# Nanobody substitutions against a fluoroacetyl-CoA-specific thioesterase-like protein

The starting design was a 113-residue nanobody that lay across several strands of its target, a fluoroacetyl-CoA-specific thioesterase-like domain-containing protein from Actinomycetes. All structures here were modeled, so every effect on binding is a prediction and not a measurement.

Target sequence: MQHEVTDADTAVTVGSGDVPVLATPRLIAWLEAATVRAAASFTGSGQTTVGTAVRVRHLRATPVGGRVEVSAEASASVAGGRLTFAVQAVDGSGRLVATGEIDRAVVDRQQFLARTADPAAGR

Starting nanobody: QVQLQESGGGLVQPGGSLRLSCAASGTISSILTLGWYRQAPGKERELVASIFRYGTTNYAESVEGRFTISRDNVKNTLYLQMNSLKPEDTAMYYCRDIRSESWGQGTQVTVSS

Predicted starting complex, target first:
């Protein structure tokens, strides 16, 4: 999945630093979105996945207008409903931008939301 | 710390094929992402192809459809099948865990008539 870095994606704009290059938390959000897509084959009716851990190294700065391709693969079985994904980001010149792992948990969507929702609203 | 050794380079005519091998000194099944890089004279190294532990692949646009990366976690070997070779594929080729900081000696691929 490809992304082009905009001014809205920079560390100075998202508040994670003071330089006008791709913010680490924005890159992590792109990697996590790739894990959502990769997790689809591990869920049944009424299930979803939620992120539980991030272990990512951001290895190269990407300027505004730069392109980043992110990818993910499940690297562990669904034992106990826990998934670990290998993740990678590569820029338009073929350089490694980021690598690491993201964990997700398979949950029942309605049960998860009920446990976290304010039950006073819209019963 | 797994050591990786490249082999299989050589001289080949345009349109030809080569298969590169990357033999590991130990198990690679725990390595999340392995990659092939290349460096042509006067240029920086570029990632040509990568493969995750369970087979998901990514390719540089310049080689997509012509090169195939594969890994054998039982034999602890990474491969690069290179088909329809072009003179611009001439480079020193390196294999690596993409998280590593070190490079091997590489294997030379030369495509010329």

Numbering is sequential along each chain, without an antibody scheme. The nanobody's CDR2 ran along the target's Ser71–Ser75 strand, with the backbone of residues 53–56 hydrogen-bonded to target Glu73 and Phe52 reaching across to the Ala86–Gln88 strand. CDR1 touched target Glu101, CDR3 met target Leu96 and Thr99, and the framework contacted target Val90, Gly94 and Arg95.

In each round, a script made substitutions in the parent, the best nanobody so far.

## Round 1: proline in place of Tyr54

The variant ranked far lower than the parent and had no reliable pose. In CDR2, Tyr54 had rested against the target's Glu73 and Ser75 and made a backbone hydrogen bond to Glu73. Proline lacks a backbone NH and restricts the loop's shape, either of which may have upset that arrangement.

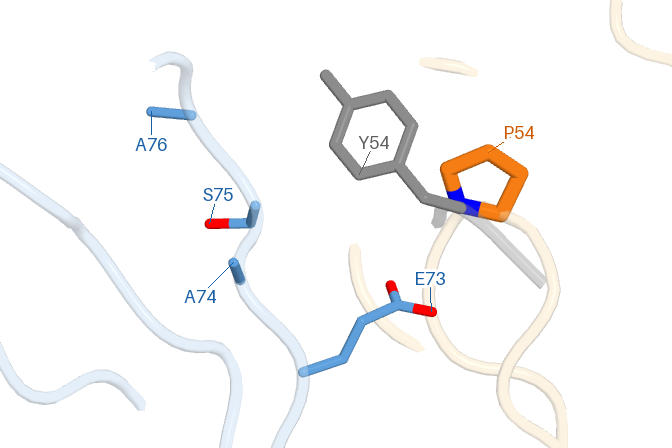
Proline in place of Tyr54, laid onto the parent's pose near target Glu73 and Ser75, with the old side chain gray, the new one orange and target residues blue. Each close-up shows one of several predicted models, with close polar atoms joined by dashes; some don't hold up in repeat predictions, and the text doesn't count them.

## Round 2: phenylalanine in place of Tyr54, arginine in place of Gly55

This pair was predicted to be very harmful, and the model could not place the nanobody with confidence. Both CDR2 residues had bonded to the target's Glu73 through their backbone. Phenylalanine only removes a hydroxyl, whereas arginine may not tolerate a turn shaped around glycine, but their effects were not separated.

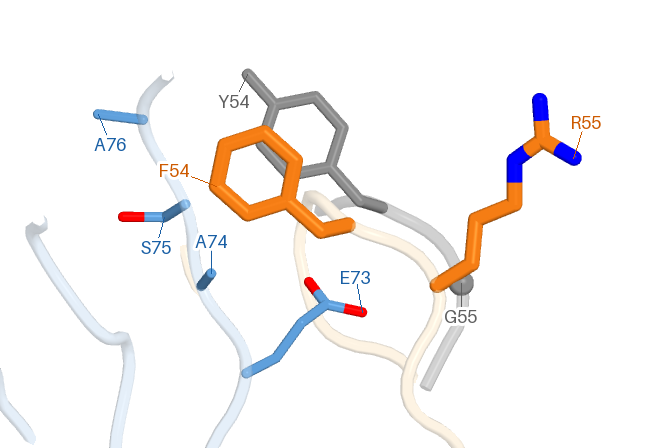
Phenylalanine 54 and arginine 55, laid onto the parent's pose beside target Glu73–Ala76.

## Round 3: phenylalanine in place of Leu32, glutamine in place of Tyr54

By the model, this variant was much less likely to bind. Leu32 in CDR1 had leaned on the target's Glu101, and Tyr54 on its Glu73 and Ser75. Added bulk at 32 or the loss of the ring at 54 could have been responsible, but no dependable pose emerged to show which.

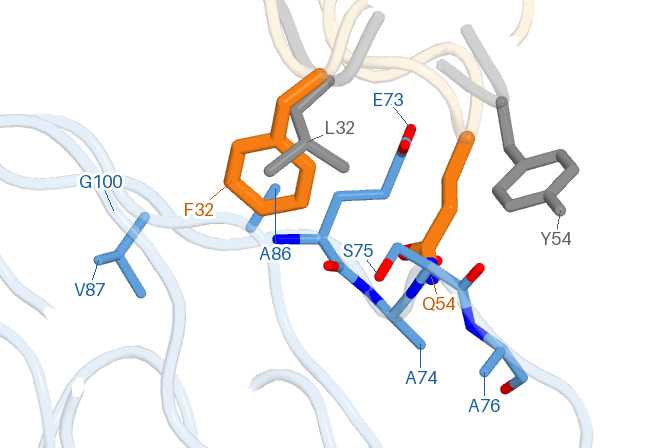
Phenylalanine 32 and glutamine 54, laid onto the parent's pose near target Glu73, Ser75, Ala86 and Gly100.

## Round 4: histidine in place of Thr56, tryptophan in place of Arg99

These substitutions came out far behind in the prediction, with the binding mode unresolved. Thr56 in CDR2 had held the target's Glu73 through backbone, hydroxyl and packing, while Arg99 in CDR3 lay against target Thr99. Either ring may have been too large for its site.

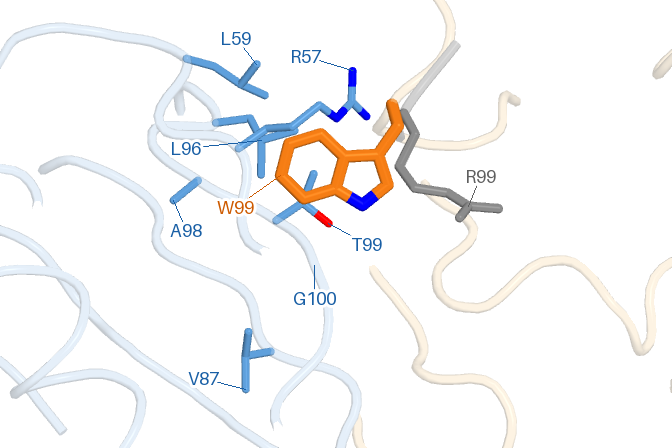
Tryptophan in place of Arg99, laid onto the parent's pose among target Arg57, Leu96 and Thr99.

## Round 5: arginine in place of both Leu32 and Tyr54

The double substitution ranked higher and became the parent. Where leucine had only packed on the target's Glu101, Arg32 formed a salt bridge with it, lay against target Ala86, and hydrogen-bonded to target Thr99 and the Gly100 backbone. Arg54 kept the tyrosine's contacts with target Glu73 and Ser75. Positive charge plausibly suited both sites, each beside a glutamate, though neither arginine was introduced alone.

Elsewhere, the nanobody's Thr33 gained a hydrogen bond to target Gln88. Its Leu47 lost a backbone bond to target Gly94, and its Arg99 left target Thr99.

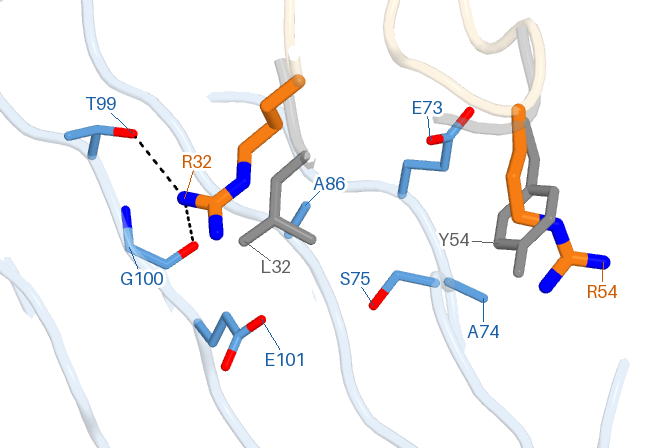
Arginine in place of Leu32 and Tyr54, with target Glu73, Ser75, Ala86 and Thr99–Glu101.

## Round 6: proline in place of Ser50, isoleucine in place of Arg99

The prediction put this variant far behind the parent and gave it no trustworthy pose. Ser50 in CDR2 had hydrogen-bonded to the target's Gln88, and Arg99 had rested on its Leu96. Isoleucine could in principle pack against leucine, while proline removes the hydroxyl and may distort the nanobody's strand. The blame could not be divided.

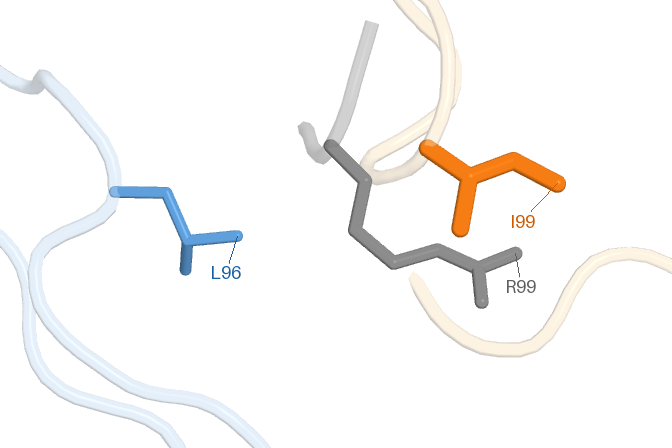
Isoleucine in place of Arg99, laid onto the parent's pose next to target Leu96.

## Round 7: leucine in place of Phe52, asparagine in place of Arg53

Binding became much less likely, by the model, which found no convincing placement. Phe52 had covered the target's Ser71–Glu73, Ala86 and Gln88, whereas its CDR2 neighbor Arg53 only grazed target Glu73. Losing the broad, flat ring seems the likelier cause, although it was not isolated.

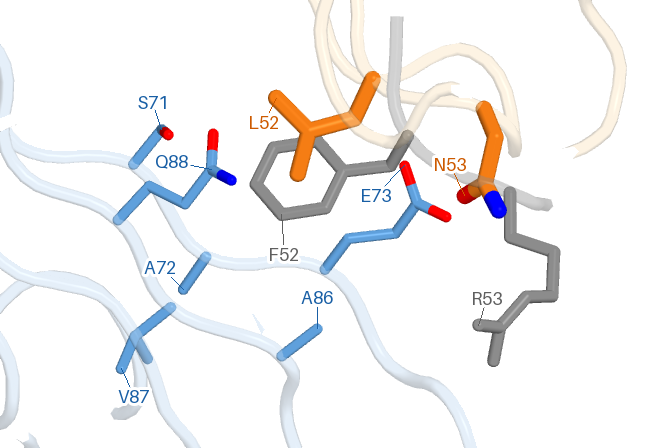
Leucine 52 and asparagine 53, with target Ser71–Glu73 and Ala86–Gln88.

## Round 8: lysine in place of Thr56, glutamine in place of Asn58

This CDR2 pair ranked far lower, and its pose was uncertain. Thr56 had fitted closely against the target's Glu73, while Asn58 just brushed target Glu69. Lysine offered a complementary charge, but a long, flexible chain may be a poor replacement for threonine's short hydrogen bond. The glutamine may also have contributed.

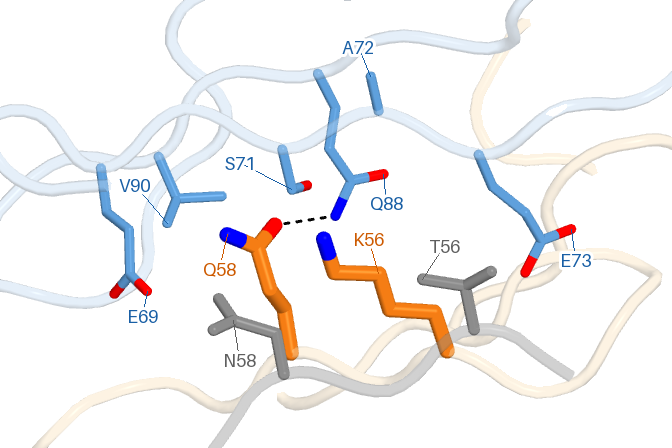
Lysine 56 and glutamine 58, with target Glu69, Ser71, Glu73 and Gln88.

## Round 9: isoleucine in place of Thr33, glutamate in place of Phe52

Together these were predicted to be very harmful, leaving no credible pose. Isoleucine removed the CDR1 hydroxyl that had bonded to the target's Gln88. Glutamate replaced the ring spanning two target strands and would bring a negative charge near target Glu73. Either change could explain the result.

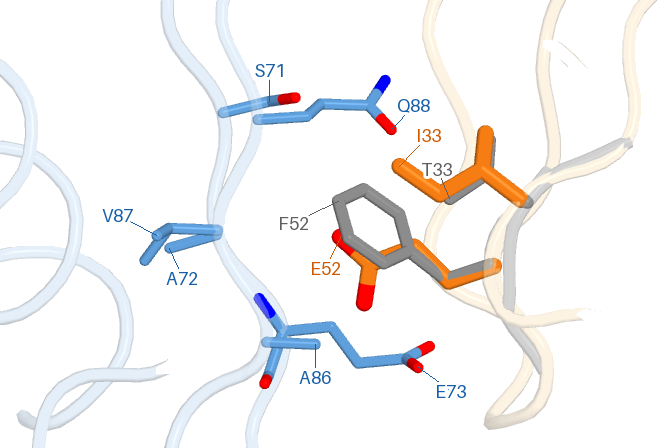
Isoleucine 33 and glutamate 52, laid onto the parent's pose over target Ser71–Glu73 and Ala86–Gln88.

## Round 10: alanine in place of Thr57, leucine in place of Ile98

The variant came out ahead in the prediction, and both substitutions were carried forward. Position 57 in CDR2 had no lasting target contact before or after. In CDR3, Ile98 had packed on the target's Leu96, whereas Leu98 lightly touched Gln88, Val90 and Leu96.

The nanobody's Phe52 gained packing on target Val87 and its Arg99 returned to target Thr99, but Arg32 lost the salt bridge to target Glu101. A small shift in seating may have helped, though the contacts gave no clear explanation.

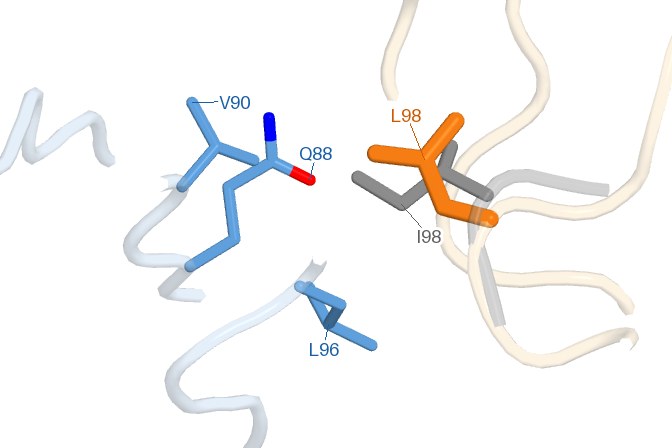
Leucine in place of Ile98, with target Gln88, Val90 and Leu96.

## Round 11: glycine in place of Ser50, isoleucine in place of Leu98

This combination ranked lower than the parent. Glycine gave up Ser50's hydrogen bond to the target's Gln88, while the restored isoleucine made the same faint contacts as leucine. The nanobody's Phe52 and Arg99 also lost their packing on target Val87 and Thr99, respectively. The missing hydroxyl is a plausible cause, but the reversion at 98 may have mattered too.

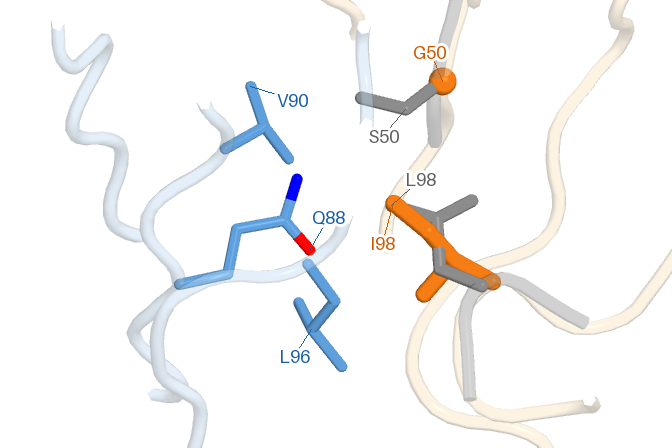
Glycine 50 and isoleucine 98, with target Gln88, Val90 and Leu96.

## Round 12: tyrosine in place of Arg32, histidine in place of Arg54

The model judged this variant much less likely to bind and settled on no firm pose. Arg32 had contacted the target's Ala86, Thr99 and Gly100, and Arg54 its Glu73 and Ser75. Exchanging both for rings removed flexibility and most of the positive charge at these sites, which may have spoiled the fit.

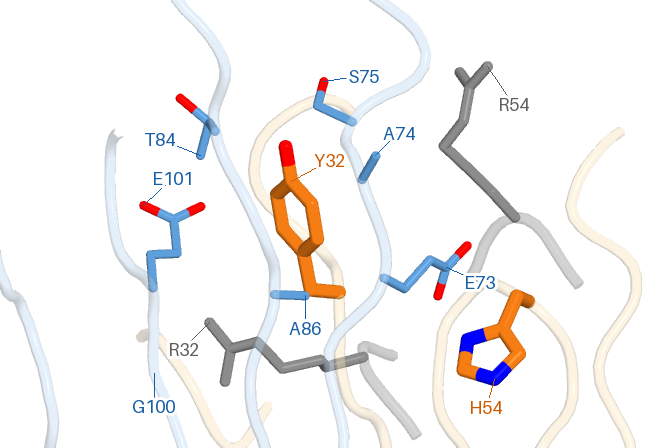
Tyrosine 32 and histidine 54, with target Glu73, Ser75, Ala86, Gly100 and Glu101.

## Round 13: tyrosine in place of Thr33

This substitution came out far behind in the prediction. The tyrosine packed on the target's Val87, Gln88 and Thr99 and hydrogen-bonded to Thr99 and the Val87 backbone, but threonine's bond to Gln88 was gone. The nanobody's Arg32 traded packing on target Gly100 for a bond to its backbone, and Arg99 left target Thr99. Despite its added contacts, the ring may have crowded the site.

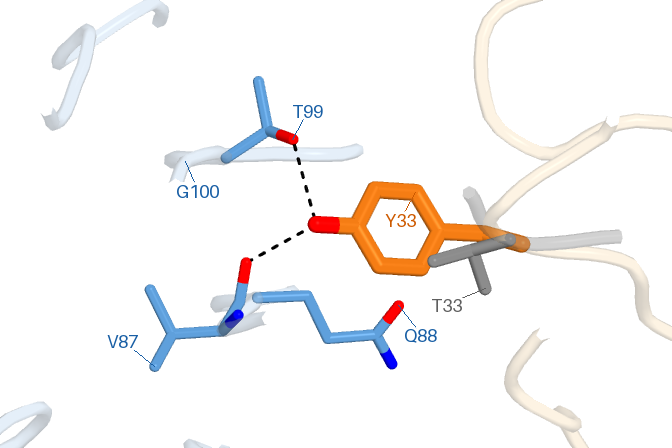
Tyrosine in place of Thr33, with target Val87, Gln88, Thr99 and Gly100.

## Round 14: asparagine in place of Arg32

The change was predicted to be very harmful. Arginine had packed on the target's Ala86 and Gly100 and hydrogen-bonded to its Thr99, whereas asparagine only skimmed Ala86 and Thr99. The nanobody's Arg99 also lost contact with target Thr99, and moving away from the like-charged target Arg57 did not compensate. Asparagine was probably too short to span this site.

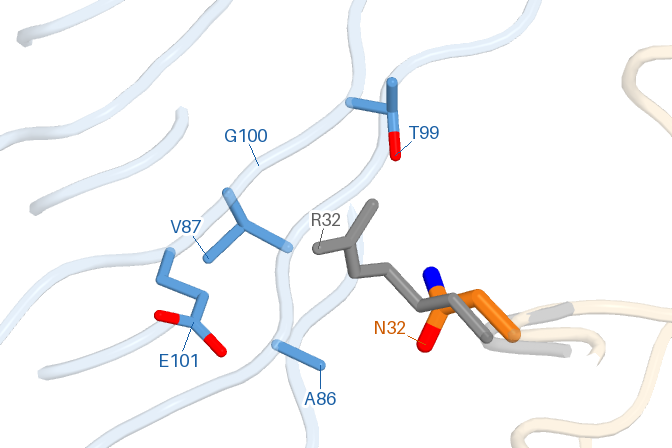
Asparagine in place of Arg32, with target Ala86 and Thr99–Glu101.

## Round 15: serine in place of Thr33

By the model, this variant was more likely to bind, and it became the parent. Serine kept the hydrogen bond to the target's Gln88 while shedding threonine's methyl group and its packing on that residue. Together with the isoleucine and tyrosine results, this suggested a tight site suited to a small side chain with a hydroxyl.

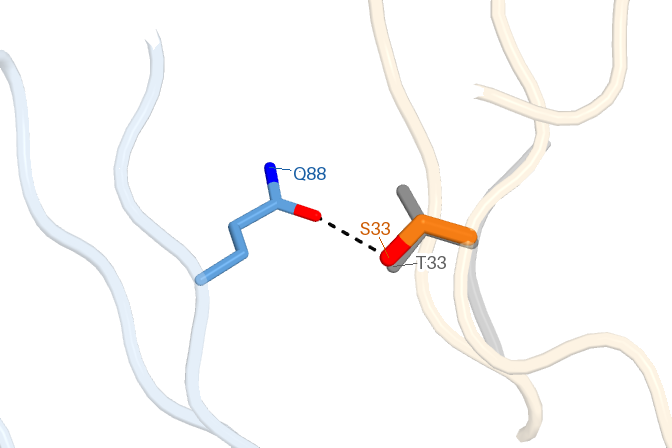
Serine in place of Thr33, beside target Gln88.

## Round 16: glycine in place of Asn58

The variant ranked far lower. Asn58 had only lightly touched the target's Ser71 and Gln88, and glycine made no persistent contact. So small a loss hardly explained so large a drop, although glycine may have loosened the end of CDR2.

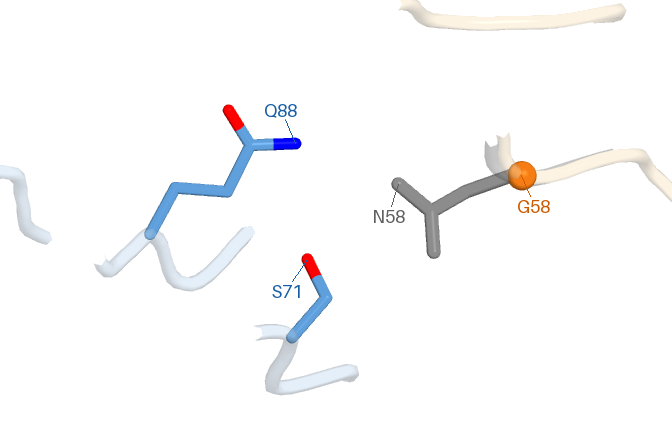
Glycine in place of Asn58, near target Ser71 and Gln88.

## Round 17: serine in place of Arg32, arginine in place of Gly55

The pair finished far behind the parent in the prediction. Serine kept none of Arg32's contacts with the target's Ala86, Thr99 and Gly100, and Arg55 merely grazed target Glu73, without glycine's backbone bond.

The nanobody appeared to shift. Its Arg53, Asn58 and Leu98 gained packing on target Ala86, Glu69 and Val90, respectively, while its Leu47, Ser50 and Phe52 lost contacts with target Val90, Gln88 and Ala72. Both substitutions probably contributed.

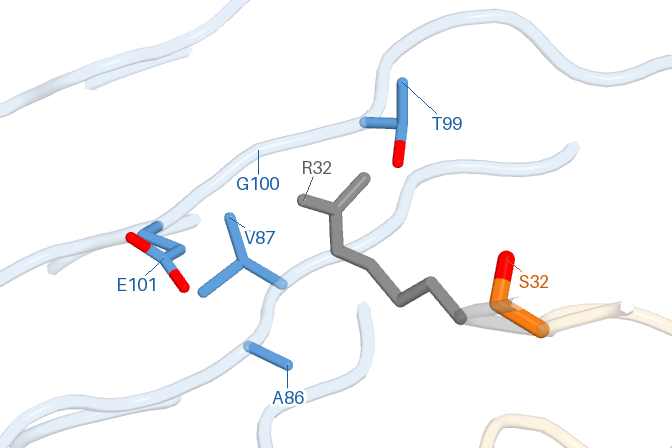
Serine in place of Arg32, with target Ala86 and Thr99–Glu101.

## The final design

The round 15 variant was the best overall, ranking far higher than the start with a confidently predicted interface. It carried arginine in place of Leu32 and Tyr54, serine in place of Thr33, alanine in place of Thr57, and leucine in place of Ile98.

Final nanobody: QVQLQESGGGLVQPGGSLRLSCAASGTISSIRSLGWYRQAPGKERELVASIFRRGTANYAESVEGRFTISRDNVKNTLYLQMNSLKPEDTAMYYCRDLRSESWGQGTQVTVSS

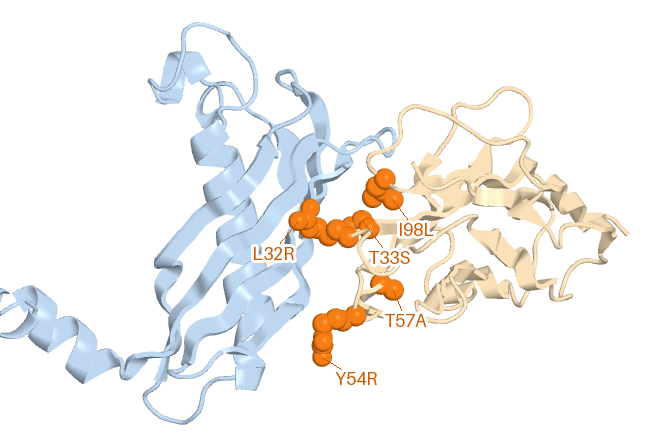
The final complex, with the target pale blue, the nanobody pale orange, and side chains that differ from the start as orange spheres.

## What this target wants from a binder

The predictions favored a CDR2 whose backbone bonded to the target's Glu73, using Arg54, Gly55 and the short, hydroxyl-bearing Thr56. Beside these, the aromatic Phe52 bridged two target strands. Most evidence for these residues came from paired substitutions.

In CDR1, the predictions favored a long side chain at 32, with arginine reaching target Ala86, Thr99 and Gly100 even without a salt bridge. Target Gln88 was best met by small hydrogen-bonding side chains, serine at 33 and probably at 50. The nanobody's Tyr37, Leu47, Leu98 and Arg99 completed the interface by packing around target Val90, Gly94, Leu96 and Thr99.

The clearest things to avoid, each predicted to be very harmful on its own, were proline at 54, a bulky tyrosine at 33, a short asparagine at 32 and glycine at 58. Every variant that replaced Phe52, Gly55 or Thr56 also ranked far lower, so the predictions favored keeping them.